The starting design was a nanobody that sat with its CDR2 running alongside a strand of the target, a STAS domain-containing protein from Micromonosporaceae.

Target sequence: MSDRREVAAVVVVTESFDGVAVYRWERVISDAVAQRPQRLTVDLRDSPLIDATAIGVLLCAHRQMISDGGRMELCGPSARVRRILRLARLDHVFEIVEGQAVDTVQG

Starting nanobody: EVQLVESGGGLVQPGRSLTLSCAASGSTISGYLMGWYRQAPGKQRELVAAIKGAVLFIADSVKGRFTISRDNAKNSIYLQMNSLRPEDTALYYCARMRGLNEPPEYWGQGTQVTVSS

Computed backbone of the complex, before any changes:
Amino acid sequence: MSDRREVAAVVVVTESFDGVAVYRWERVISDAVAQRPQRLTVDLRDSPLIDATAIGVLLCAHRQMISDGGRMELCGPSARVRRILRLARLDHVFEIVEGQAVDTVQG
Amino acid sequence: EVQLVESGGGLVQPGRSLTLSCAASGSTISGYLMGWYRQAPGKQRELVAAIKGAVLFIADSVKGRFTISRDNAKNSIYLQMNSLRPEDTALYYCARMRGLNEPPEYWGQGTQVTVSS
């Protein structure tokens, strides 16, 4: 029952999360979620843009993480990405943190 | 044939840092799930961290203290271990993995890390 709480996953998106890149990152995120980690961090510090399809990918991952008893967070989204999430009324859905990619919880 | 060679182990004091390296030969590490396991005396071998592409997996027991990285040009992965504790004392193994819940395909021979005053 508790073995899935032993692992945290981090996905570092290294380009704008839009257009055709969304399909590749959807696969990466799906692979991470499929391992049922206790937590998933999607690191957006090097990803300046997001489109509606990518937001859909994040929402699906968020819902699946909750369903599996875990949590998802977004690390370091740009001011523009944060504004887009606010306009979509998703600023209360996603947990946003400012840490480093490999520093998912340093304290 | 695929070979994994760990290095960087040693004796360190609590609170210090250590970096383990694992060099692969016989196959590229690109595209594979690669990881570090450890085995303390009298304990089962456990996953510490793994990496595939842009995805990192970190065991809760070392979250916030250990990080994993890779360098495809050197065909290597690394485990950065910070704020070391006596309970981190173990033989550390590099592995090429099939998945988080499956036995690895290939193992290295291990490098000893001892954290003691």

All structures and binding outcomes here came from a prediction model, not from experiments. Numbering is sequential along each chain and follows no antibody scheme.

Binder A54, L56, I58 and D60 made backbone hydrogen bonds with target V12, V10, A8 and E6, respectively, much like paired strands in a sheet. Side chains alternate direction along a strand, so binder V55 and F57 reached toward the target helix carrying A32 and Q35, while L56 lay on the other face, against target V10 and V102. From CDR3, L100 also touched target Q35. In the framework, D60 formed a salt bridge with target R39, although the binder's like-charged K63 sat close by.

The first candidate was V55I, at a valine that rested between target V11 on the strand and A32 on the helix. Binding-wise, it was predicted to be improved, and it became the current lead. Isoleucine kept those neighbours and also reached target V28 and D31, so its extra carbon probably filled the groove between strand and helix more completely.

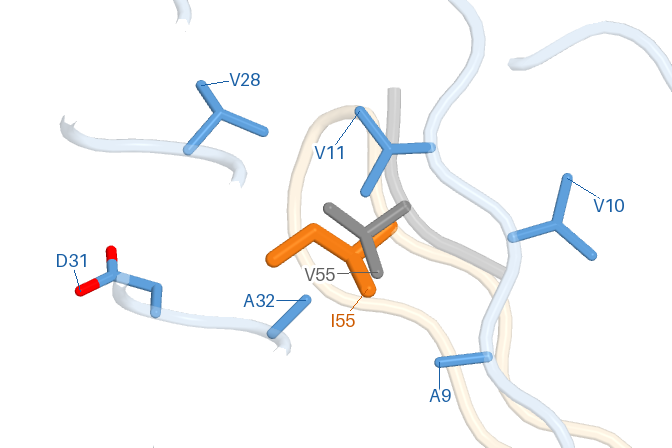
V55I among target V11, V28, D31 and A32, with the old side chain gray, the new one orange and target residues blue. Here and below, any dashes link polar atoms that lie close in one sampled model; the text counts only contacts that most of the models share.

G53V+I55M changed that isoleucine along with a glycine that had no steady target contact. The model made it a worse binder than the current lead. V53 only grazed target V105, and M55 held target D31 and A32 but lost V11 and V28. A new salt bridge from binder K52 to target D31 apparently did not compensate, though either mutation could have caused the drop.

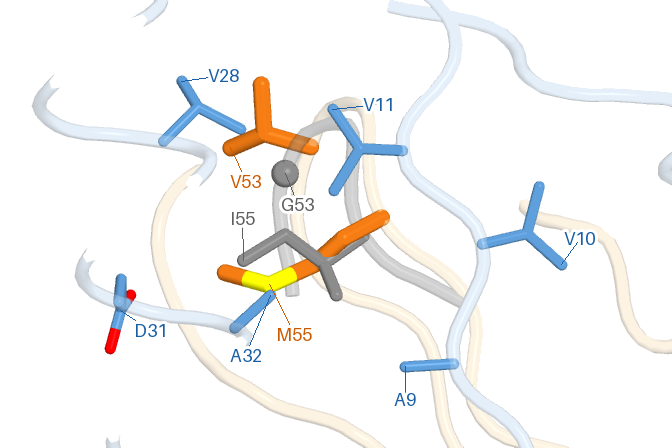
G53V+I55M, shown with target V11, V28, D31 and A32.

F57Q replaced a ring that lay against target V7, A9 and Q35. Introducing it sharply lowered the predicted affinity. The model could not place the binder reliably, so there were no contacts to inspect, but a polar amide plausibly suited this largely nonpolar patch poorly.

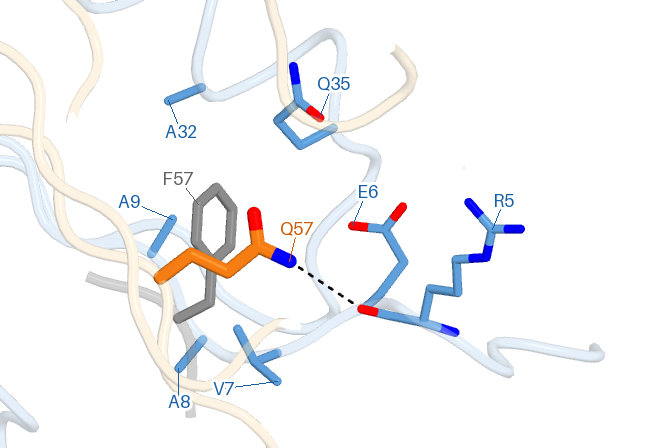
F57Q, shown with target V7, A9 and Q35.

F57Y+L100V altered the same ring and the CDR3 leucine, which touched target Q35 and hydrogen-bonded to it through the binder backbone. This mutant showed enhanced binding in the model and became the current lead. Both new residues kept their predecessors' contacts, while binder N101 gained a hydrogen bond to the target Q35 backbone and binder A54 recovered its bond with target V12. The loops may have settled better, but neither mutation could be credited alone.

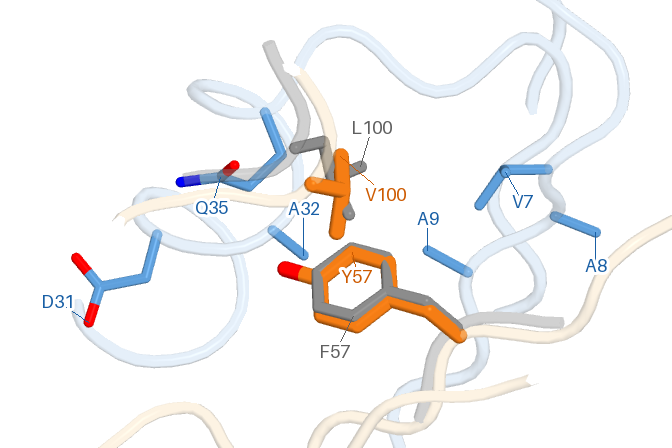
F57Y+L100V beside target V7, A9 and Q35.

Next came L56F, at a leucine whose only steady contact in the current lead was its backbone bond with target V10. Per the model, binding moved upward, making V55I+L56F+F57Y+L100V the current lead. Phenylalanine kept the bond and settled against target V12 and V105. Its broad ring likely covered nonpolar surface that leucine could not span.

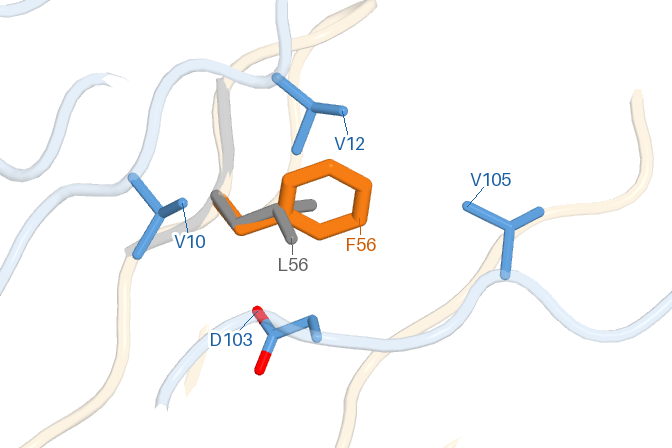
L56F beside target V10, V12 and V105.

I55W went back to the isoleucine nestled among target V11, V28, D31 and A32. With it applied, binding was expected to weaken greatly. Tryptophan reached target A9 and Q35 and hydrogen-bonded to D31, but binder Y57 lost its hold on A9 and Q35, and binder A54 lost its bond with target V12. The bulky ring seemed to gain contacts by crowding out its neighbours.

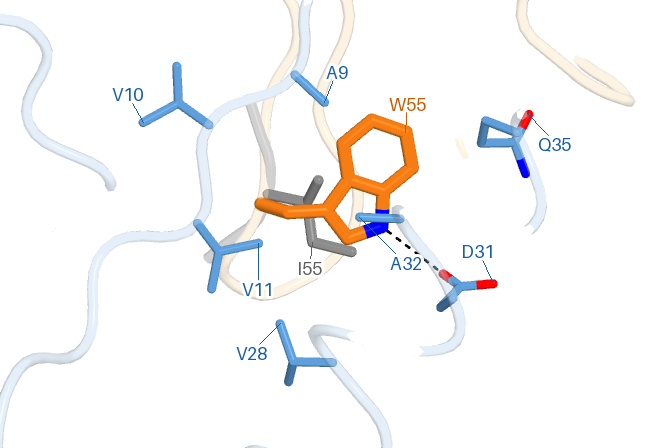
I55W among target A9, V11, V28, D31, A32 and Q35.

Y57W enlarged the ring that now rested on target A9 and Q35. In binding terms, the variant was predicted to be severely impaired. Tryptophan kept those contacts and added target V7, but binder V100 lost its backbone hydrogen bond to target Q35. The larger ring may have disturbed CDR3, although the contacts hardly explained so large a drop.

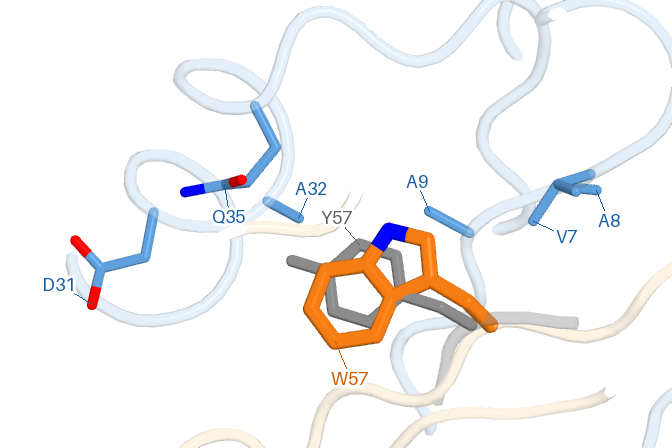
Y57W beside target V7, A9 and Q35.

Y57W+I58Y paired that mutation with one at an isoleucine that met target A8 only through its backbone. This was computed to be a far worse binder than the current lead. Both positions kept their contacts, but the salt bridge from binder K52 to target D31, by now part of the lead, disappeared. Since Y57W had fared badly alone, the effect of I58Y was unclear.

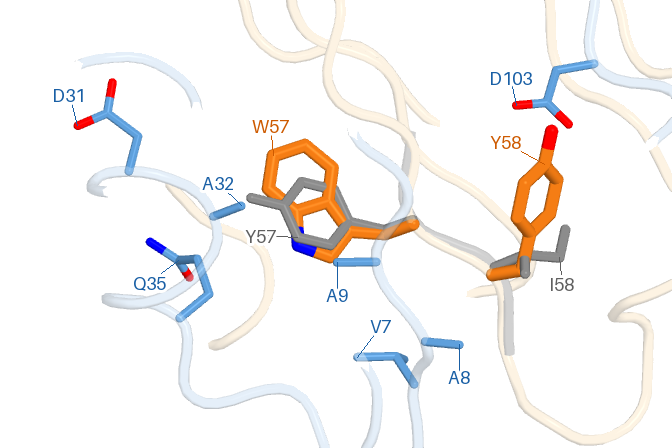
Y57W+I58Y beside target A8, A9 and Q35.

A54L lengthened an alanine that touched target W25 and paired its backbone with target V12. The mutation lowered modelled affinity steeply. Leucine touched target W25 and V28, but the backbone bond went, as did binder F56's contact with V12 and binder K52's salt bridge. The extra bulk probably pried this end of CDR2 off the target strand.

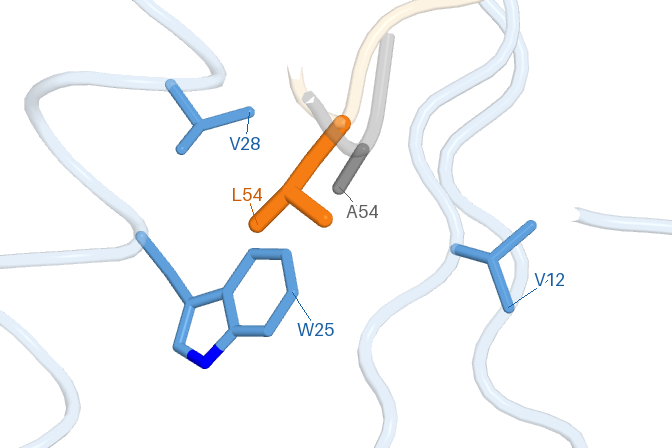
A54L beside target V12, W25 and V28.

Y57L swapped the ring on target A9 and Q35 for a branched aliphatic side chain. Predicted binding was roughly preserved in this mutant, and the current lead stayed. Leucine touched the same residues, although binder I55 slipped off target V11. The site therefore appeared to need moderate hydrophobic bulk more than an aromatic ring or a hydroxyl.

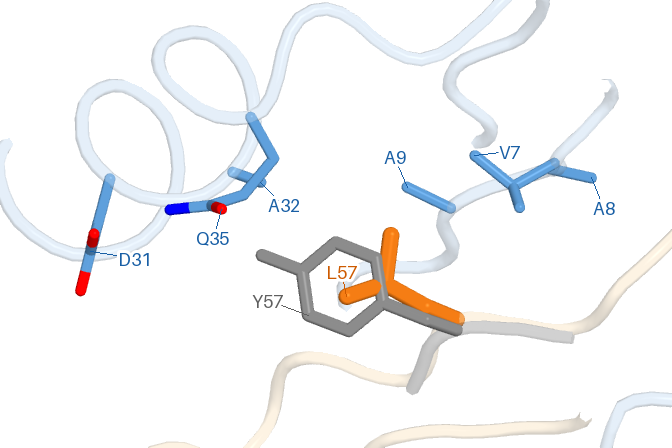
Y57L beside target A9 and Q35.

F56Y+I58V changed the ring lying on target V12 and V105 and the isoleucine backbone-paired with target A8. According to the model, binding moved neither up nor down appreciably, so neither mutation was kept. The old contacts remained, Y56 touched target Q106 and hydrogen-bonded to its backbone, and binder D60 regained its salt bridge with target R39. Such polar contacts may merely have repaid the cost of shedding water.

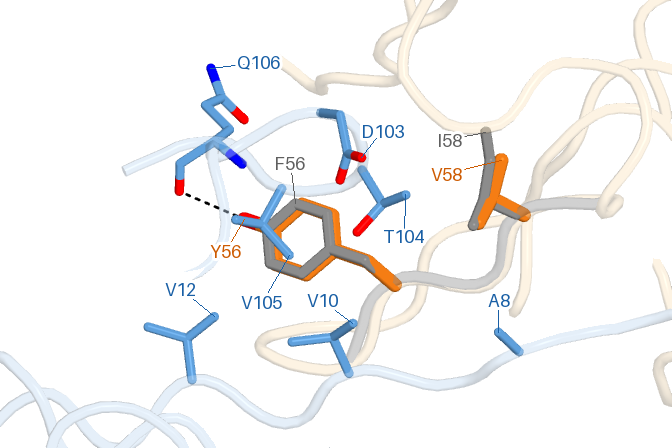
F56Y+I58V beside target A8, V12, V105 and Q106.

F56N put a small amide in place of the same ring on target V12 and V105. With this change, the hold on the target was expected to weaken drastically. Asparagine kept only the backbone bond with target V10, the binder shifted, and its K52 salt bridge was lost. Backbone pairing apparently needed support from a side chain covering the valines.

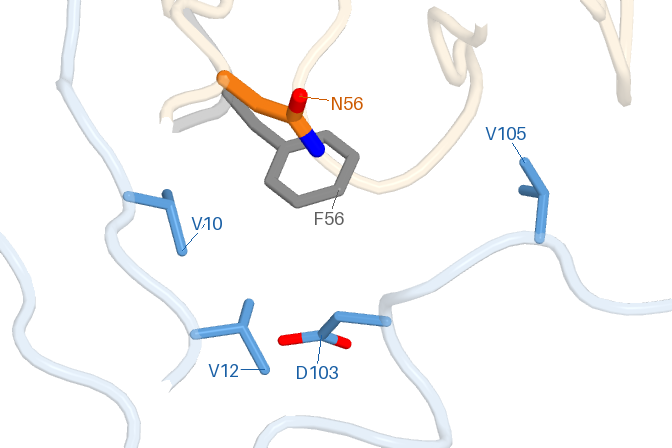
F56N, shown with target V10, V12 and V105.

I58V alone trimmed the residue whose backbone paired with target A8. Binding-wise, the variant was essentially unchanged in the prediction, and the current lead kept its isoleucine. The backbone bond persisted, and binder D60 again bridged to target R39. With no steady side-chain contact here, losing a carbon probably mattered little.

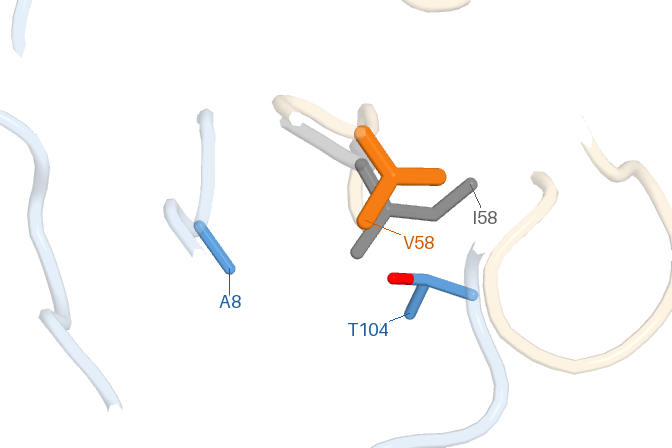
I58V, shown with target A8 and T104.

Y57K put a positive charge where tyrosine had touched target A9 and Q35. Against this target, it was predicted to be a much poorer binder than the current lead. No dependable arrangement of the complex emerged. As with glutamine, the likely problem was a water-loving group on a surface better suited to hydrocarbon.

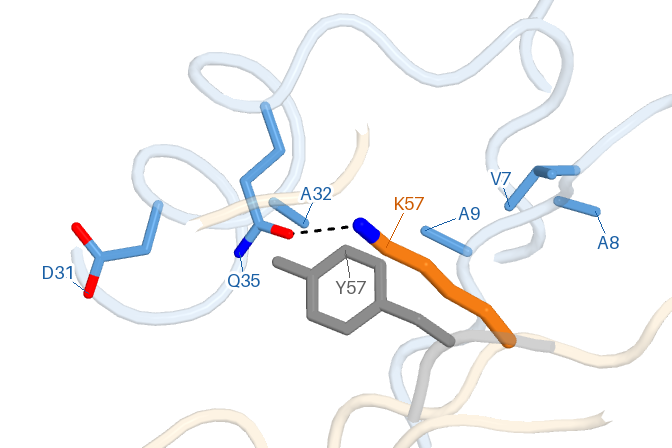
Y57K, shown with target V7, A9 and Q35.

I55Y+F56L changed both the isoleucine in the target's strand-helix groove and the ring on target V12 and V105. Introducing the pair cut the computed affinity heavily, and the binder's placement became uncertain. Leucine had already ranked below phenylalanine at binder position 56, and tyrosine may have overfilled the groove, but their shares could not be separated.

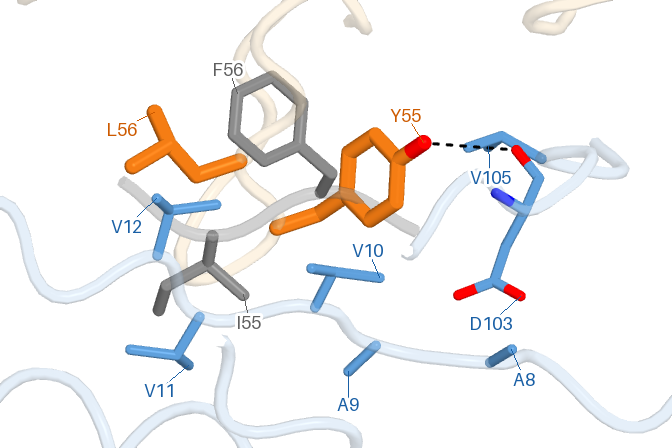
I55Y+F56L, shown with target V10, V11, V12 and V105.

F56I+N101S replaced that same ring and the CDR3 asparagine bonded to the target Q35 backbone. The mutant's modelled binding was greatly diminished. I56 kept its backbone bond but lost target V12 and V105, S101 merely brushed target R4, and the binder's K52 salt bridge vanished. Losing either the ring's coverage or the CDR3 hydrogen bond could have contributed.

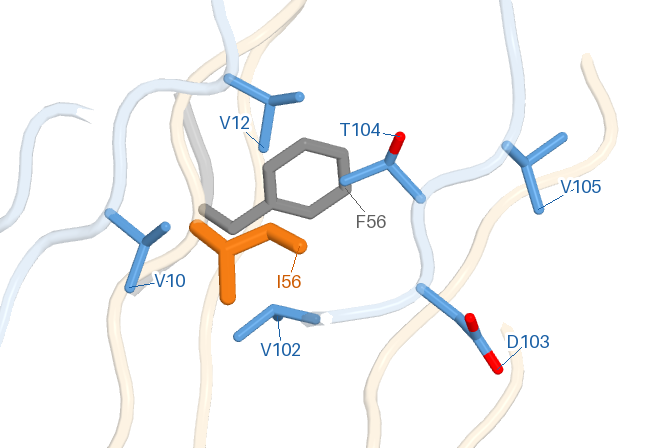
The F56I mutation of F56I+N101S, shown with target V10, V12 and V105.

I55M alone replaced the isoleucine touching target V11, V28, D31 and A32. Per the model, binding moved far downward from the current lead. Methionine retained only V11 and A32, although binder F56 picked up target V10 and T104. A flexible, unbranched chain likely fitted the groove less snugly than compact, branched isoleucine.

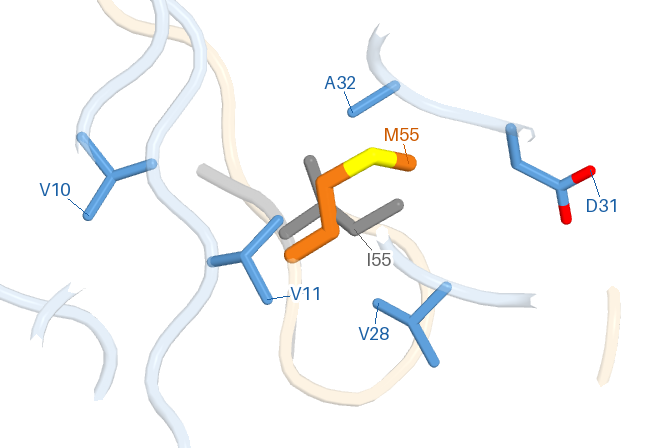
I55M among target V11, V28, D31 and A32.

F56I+Y57G removed the rings resting on target V12 and V105 on one face and target A9 and Q35 on the other. When both mutations were applied, binding was predicted to weaken severely. The model found no trustworthy binding position. Both faces of CDR2 presumably lost packing, and glycine may also have loosened the strand.

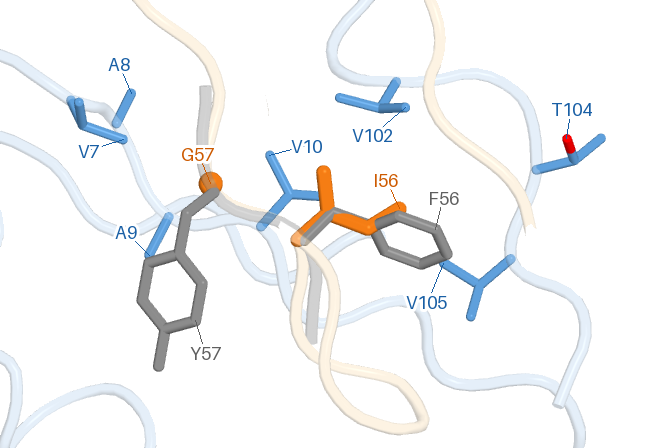
F56I+Y57G, shown with target V7, A9, V10 and V105.

The best design overall was V55I+L56F+F57Y+L100V, which had a confidently modelled interface and was predicted to bind far better than the start.

Its sequence: EVQLVESGGGLVQPGRSLTLSCAASGSTISGYLMGWYRQAPGKQRELVAAIKGAIFYIADSVKGRFTISRDNAKNSIYLQMNSLRPEDTALYYCARMRGVNEPPEYWGQGTQVTVSS

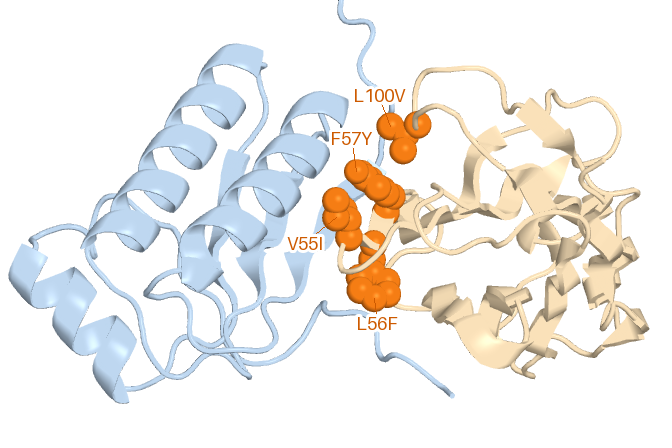
The whole final complex, with the target pale blue, the binder pale orange and the side chains that differ from the start as orange spheres.

For this target, the predictions favored a CDR2 strand paired with the target backbone from E6 to V12, with binder positions 55 to 57 supplying hydrophobic side chains on both faces. Position 55 did best with isoleucine, which fitted among target V11, V28, D31 and A32. Position 56 favored an aromatic ring over target V12 and V105, either phenylalanine or, alongside I58V, tyrosine. Position 57 suited a moderately large hydrophobic residue, such as tyrosine or leucine, against target A9 and Q35. Around that core, binder position 54 did better staying small, and position 58 accepted isoleucine or valine. The best design also linked binder K52 to target D31, and binder V100 and N101 to target Q35.

On the binder, the predictions argued against leucine at 54, tryptophan or methionine at 55, smaller non-aromatic residues at 56, and glutamine, lysine or tryptophan at 57. They favored side chains sized to their sites over larger ones that added contacts at the expense of neighbouring hydrogen bonds.